# Designing a minibinder against PhnC

The target is the bacterial phosphate-import ATP-binding protein PhnC.

Target sequence: MRYRRNSAVTLAGVDLRVPDGQTVALIGTNGAGKSTLLRCLVRLVEPTDGTITIAGAVVTGASRRALRAIRRDVGFVFQRFHLIPRLSAFHNVVHGAMGRHGNRCAWPATAPASVRTEAMECLARVGLADHAARRVDALSGGQQQRVAIARMLMQRPRIILADEPVASLDPVTAHTVMDLLCAIAAERGVTVIVALHQIDLALRYADRVVGLRNGRVEFDSLMAECDRDRLDAVYTGAFG

Starting binder sequence: MTIKEQIKIIKKALKKARKENDFEEFAENYGGLLFAFYYFFDTEEIAKLYKEYEREYEEWKKKNQ

All structures and outcomes here are computed, and none rests on a binding measurement.

## 1. Q6->M and F41->W

Are Q6->M and F41->W, made together, predicted to be good or bad for binding? Bad. In the binder's first helix, M6 rests against target W107, which Q6 only grazed. In its second helix, F41 touched target M98, G102 and N103 and made a backbone hydrogen bond to R68, whereas W41 reaches only G102. The larger ring may fit poorly, though neither substitution is tested alone. The starting design stays.

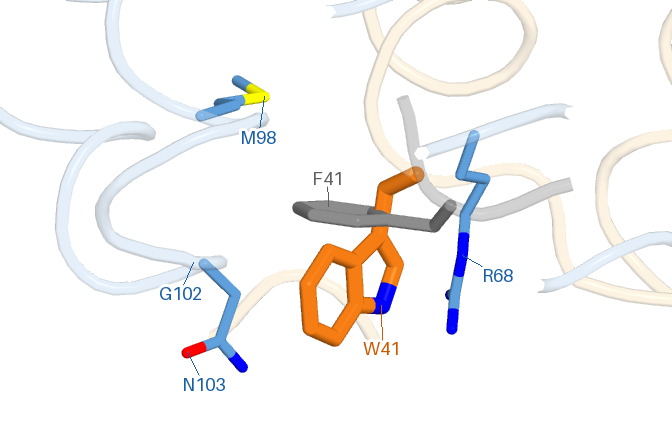
F41->W near target R68, M98, G102 and N103, with the old side chain gray, the new one orange and target residues blue. Only one of the repeated predictions is pictured each time, with dashes for its possible hydrogen bonds; the text counts only contacts that most of the models share.

## 2. F40->T

Is the F40->T variant predicted to bind more strongly or more weakly than the starting design? More weakly. From the binder's second helix, F40 covers target M98, G99 and Q155. Threonine keeps only M98, probably because it is too short to span the patch. F40 is retained.

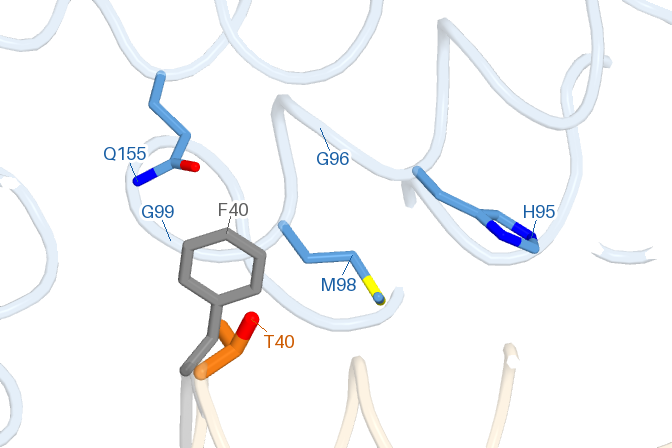
F40->T beside target M98, G99 and Q155.

## 3. A36->M

Would A36->M make the binder better? Probably, yes. Alanine, also in the second helix, touches only target M98, while methionine extends to H95 and R151 as well. Its long, flexible side chain seems to fill space that alanine left empty. This variant becomes the best design so far.

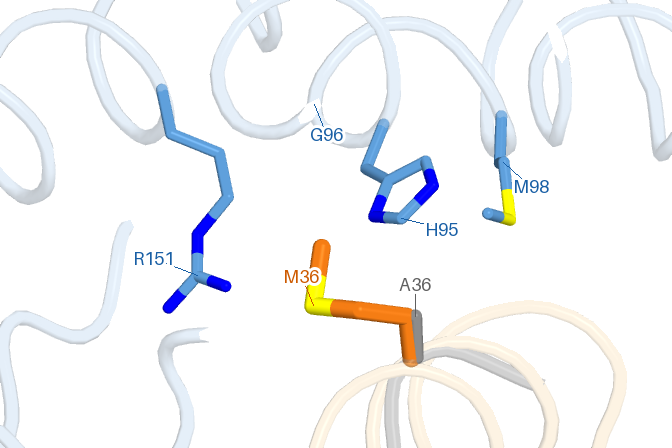
A36->M with target H95, M98 and R151.

## 4. E28->L

What is E28->L predicted to do to binding? It enhances it. Early in the binder's second helix, E28 formed a salt bridge with target R86. Leucine instead lies against the target's loop residues P85 and R86, while binder E25 takes over the bridge. The gain plausibly comes from adding nonpolar contact while keeping a charge pair. L28 is carried forward.

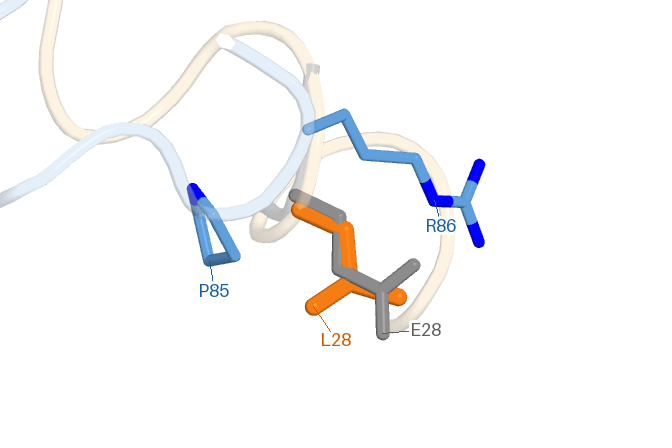
E28->L next to target P85 and R86.

## 5. L33->W and D42->N

Good or bad for predicted binding: L33->W with D42->N? Good. Binder L33 hardly reached the target, but tryptophan's broad ring meets I84, L87, H91, H95 and W107. In the loop after the binder's second helix, neutral N42 gives up aspartate's salt bridges to target R64 and R71, though it still touches R64 and hydrogen-bonds to its backbone.

Elsewhere, binder M1 and Q6 settle against target W107, N29 hydrogen-bonds to target R86 as L28 leaves it, and binder Y39 and F41 lose backbone hydrogen bonds. This variant alone cannot divide the credit, and both substitutions are kept.

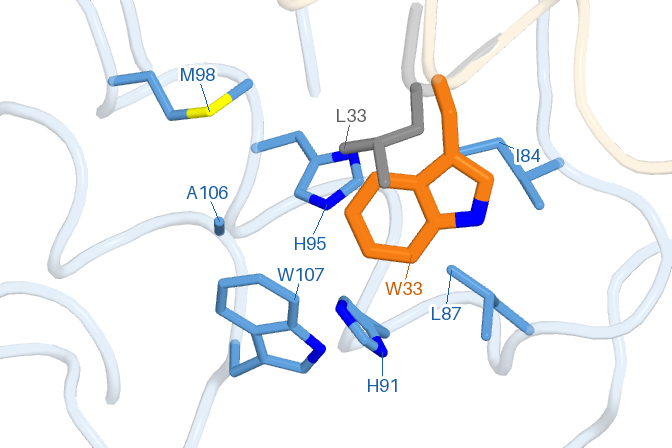
L33->W among target I84, L87, H91, H95 and W107.

## 6. M36->W

Is the M36->W variant expected to be a stronger or weaker binder than the best design so far? Stronger. Binder M36 now touches target H95 and R151. Tryptophan keeps R151, trades H95 for F78 and H82, and hydrogen-bonds to the H82 backbone. A large ring with an NH donor appears well suited to this partly aromatic site. W36 joins the design.

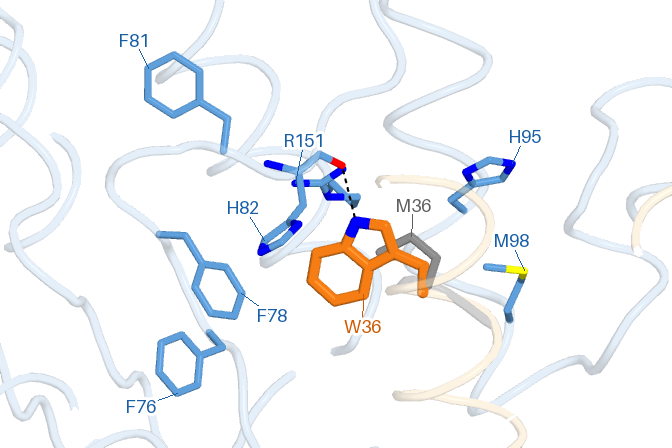
M36->W with target F78, H82, H95 and R151.

## 7. Y30->I

Would Y30->I improve the binder? Probably not; it looks far worse. Neither residue makes lasting contact with the target from this spot in the second helix. Binder W33 loses target I84 and L87, and I3 loses W107, although binder M1 and Q6 gain hydrogen bonds to target N103. Direct contacts do not explain so large a drop; tyrosine may support the binder's own fold. Y30 stays.

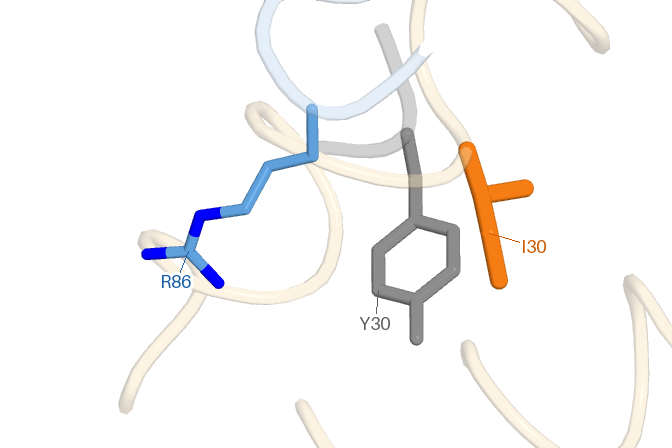
Y30->I, shown with target R86.

## 8. Y39->E and K51->L

How are Y39->E and K51->L together predicted to affect binding? They impair it severely. Binder Y39 lay against target V42 and R71 and hydrogen-bonded to the V74 backbone, while K51, in the third helix, only brushed target E46. The variant cannot be placed reliably on the target, so its contacts are unknown. Replacing a well-seated ring with a charge is a plausible cause, but K51->L may contribute. Neither is kept.

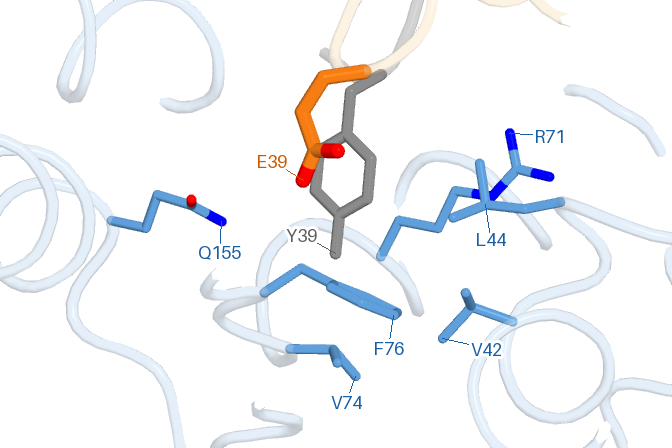
Y39->E near target V42, R71 and V74.

## 9. F40->K and E44->H

Is F40->K with E44->H good or bad for modelled binding? Very bad. In the best design so far, F40 covers target G96, M98, G99 and Q155 and makes a backbone hydrogen bond to R68. Binder E44, in the third helix, touches target R64. Again no trustworthy arrangement of the complex emerges. Lysine probably suits the largely nonpolar patch poorly, but its effect cannot be separated from histidine's. Both are dropped.

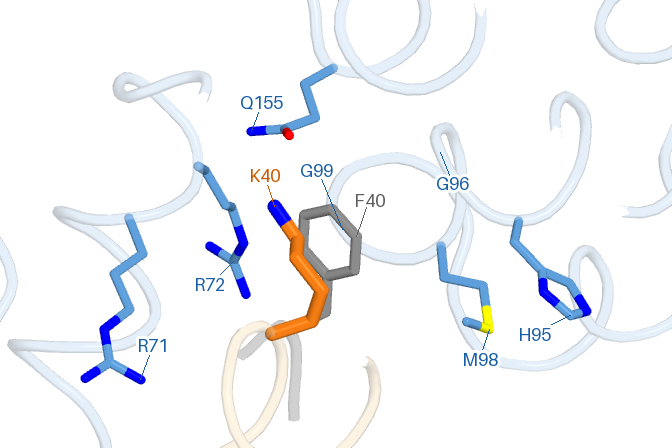
F40->K with target G96, M98, G99 and Q155.

## 10. W33->L

Is the W33->L variant a stronger or weaker predicted binder than the best design so far? Weaker. Leucine keeps only H95 of tryptophan's target partners, and binder I3 and Q6 lose target W107. Binder E25 and L28 return to target R86 as N29 leaves it, and F37 gains target A106, but this does not compensate. Because N42 remains, this reversal isolates the value of the large ring at position 33. W33 is retained.

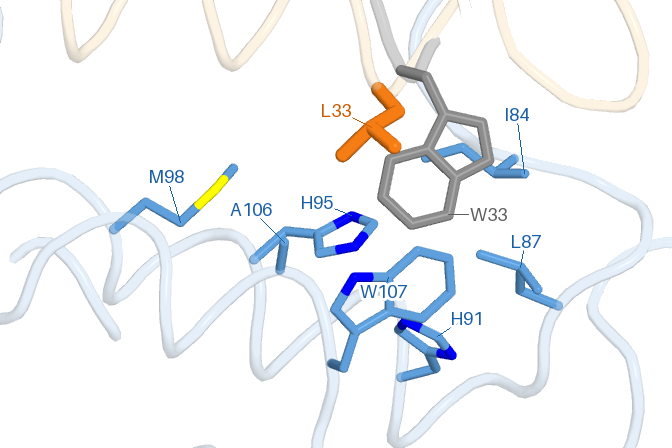
W33->L among target I84, L87, H91, H95 and W107.

## 11. Y38->H and N42->I

Would Y38->H with N42->I make a better binder? Probably not; it looks worse. Binder Y38 touches target L44 and R71 and hydrogen-bonds to R71 and the R43 backbone. Histidine preserves only the bond from its own backbone to R71. Binder I42 loses the hydrogen bond to target R64 but spreads over R64, L67, R68 and R71, and Y39 gains contacts with target L44 and R71. The lost hydrogen bonds may outweigh the new packing, with either substitution possibly responsible. Neither is adopted.

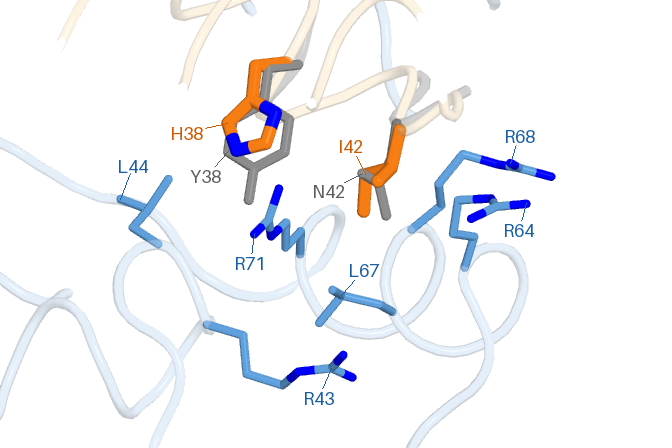
N42->I and Y38->H with target R43, L44, R64, L67, R68 and R71.

## 12. W36->Q

What does W36->Q do to predicted binding? It greatly impairs it. Glutamine touches only target M98, giving up F78, H82, R151 and the hydrogen bond to H82. Binder I3 also loses target W107, and Y38 its packing against R71. With methionine outdoing alanine and tryptophan outdoing both, this position seems to reward nonpolar bulk. W36 remains.

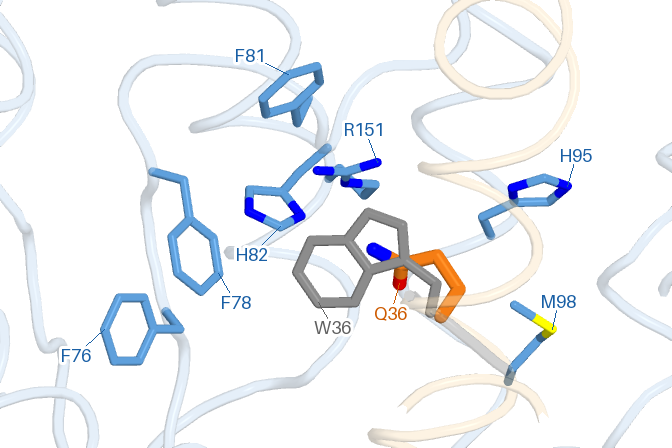
W36->Q near target F78, H82, M98 and R151.

## 13. F37->L

Good or bad for computed binding: F37->L? Bad. Binder F37 rests on target M98, which leucine does not consistently reach. Binder W33 also loses target L87 and H91, and I3 loses W107, while M1 and Q6 gain hydrogen bonds to target N103. The ring may both cover M98 and help seat its neighbours. F37 stays.

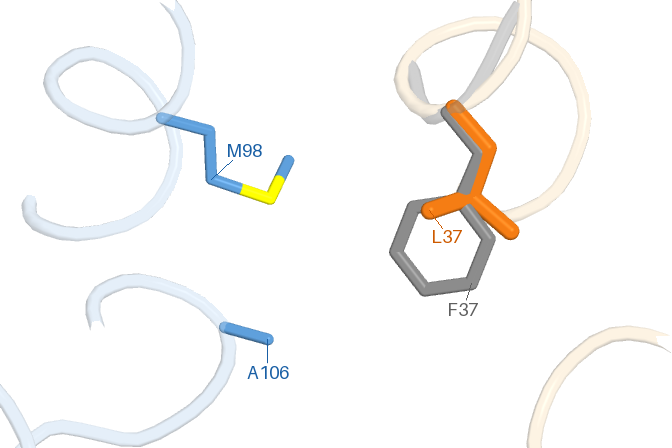
F37->L with target M98 and A106.

## 14. F35->W

Should the F35->W variant bind more strongly or more weakly than the best design so far? More weakly, by prediction. Both rings reach from the binder's second helix to target L44, F78 and H82, so the contacts offer no explanation. Tryptophan may simply be too bulky here. F35 is kept.

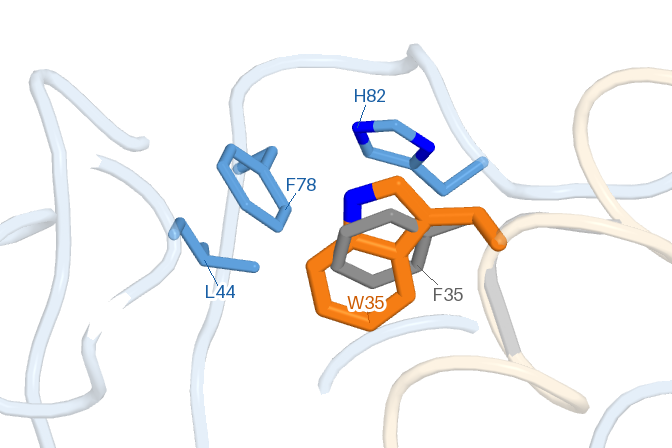
F35->W against target L44, F78 and H82.

## 15. F35->M

Would F35->M make the binder better? Probably not; it looks about the same. Methionine also meets target L44, F78 and H82, though binder W33 loses target H91. This site appears to need a moderately sized nonpolar side chain, which need not be aromatic. With no clear gain, F35 remains.

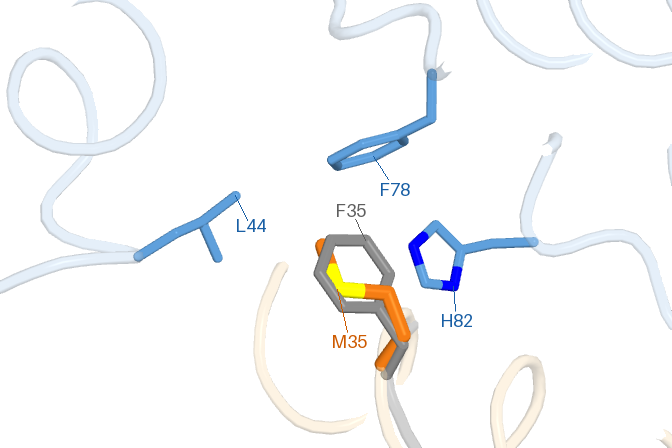
F35->M against target L44, F78 and H82.

## 16. Y39->H

What effect is Y39->H expected to have on binding? It impairs it. Histidine still touches target R71 but loses V42 and the hydrogen bond to the V74 backbone. The shorter ring probably cannot reach as far as tyrosine and its hydroxyl. Y39 is retained.

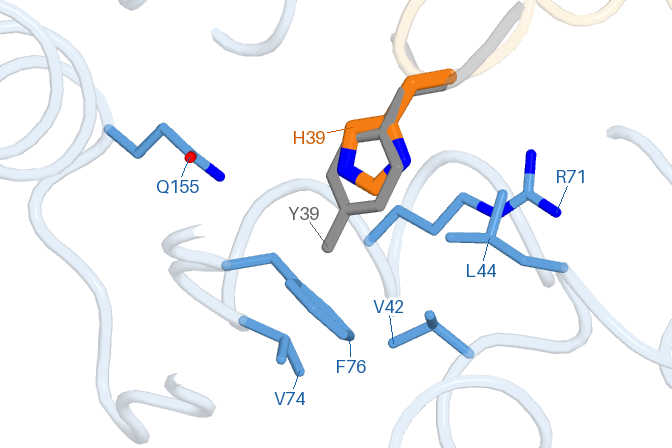
Y39->H near target V42, R71 and V74.

## 17. Q6->D

Is Q6->D predicted to be good or bad for binding? Bad. Aspartate exchanges glutamine's contact with target W107 for a hydrogen bond to N103. Binder M1 and I3 lose W107 too, and Y38 packs less against target R71, while W33 and F37 gain target A106. A short, charged side chain seems to draw the binder's first helix away from the target's tryptophan. Q6 stays.

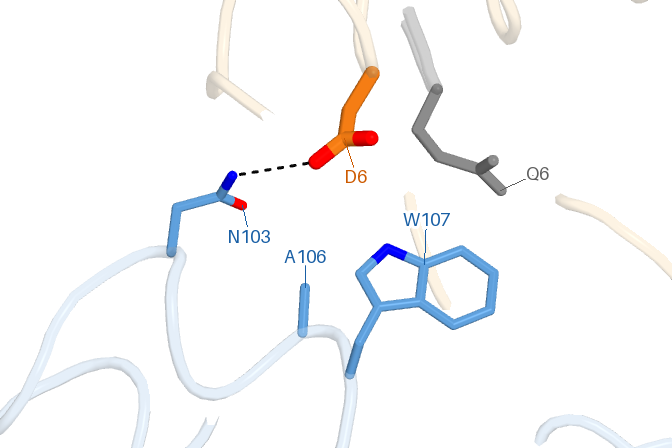
Q6->D with target N103, A106 and W107.

## 18. M1->S and N29->D

Is the variant with M1->S and N29->D a stronger or weaker predicted binder than the best design so far? Neither; it is about on par. At the binder's N-terminus, serine touches target W107 as methionine did. Binder D29 keeps asparagine's contact with target R86 and adds a salt bridge. The bridge may be worth little in water, or the two substitutions may offset each other. Neither is carried forward.

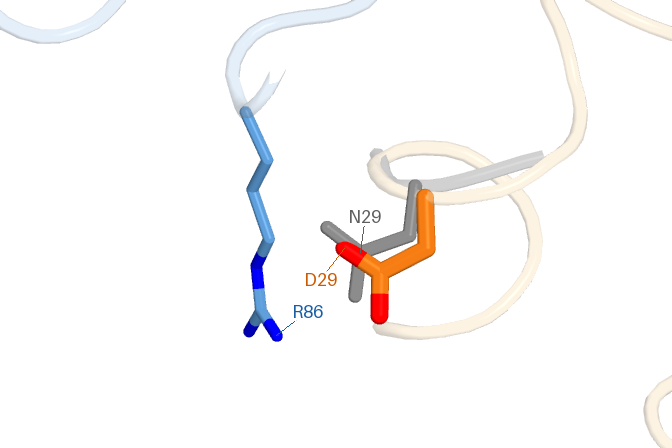
N29->D beside target R86.

## The best design overall

Variant 6 is the best overall and is predicted to bind far better than the start, with a confidently modelled interface. It carries E28->L, L33->W, A36->W and D42->N.

Final binder sequence: MTIKEQIKIIKKALKKARKENDFEEFALNYGGWLFWFYYFFNTEEIAKLYKEYEREYEEWKKKNQ

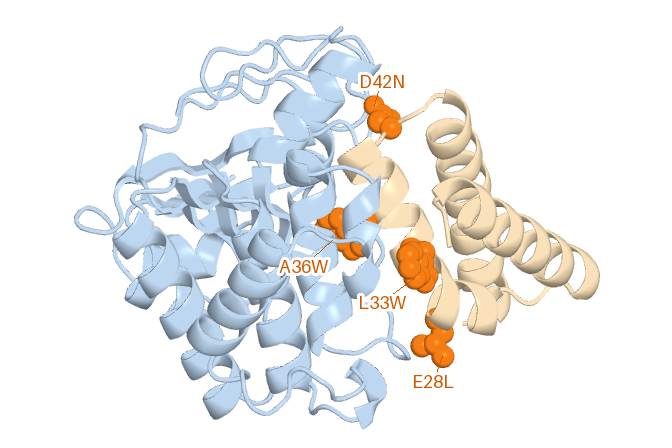
The whole final complex, with the target pale blue, the binder pale orange and side chains that differ from the start as orange spheres.

## What this target wants from a binder

The predictions favor an aromatic-rich second helix. Tryptophan suits binder position 33, across target I84, L87, H91, H95 and W107, and position 36, against target F78, H82 and R151. Phenylalanine is favored at binder positions 37 and 40, and tentatively 41, around target M98. Position 35 accepts phenylalanine or methionine. Tyrosine at 39, and probably 38, combines packing with hydrogen bonds to the target's backbone.

At the edges, the models prefer leucine to glutamate at binder position 28 and keep the first helix against target W107. The separate value of binder N42 is unresolved, and a variant adding a salt bridge to target R86 brings no clear gain.

The predictions argue against smaller or charged replacements for the central aromatics, tryptophan at 35 and aspartate at 6. They also favor keeping binder Y30, even though it has no lasting contact with the target.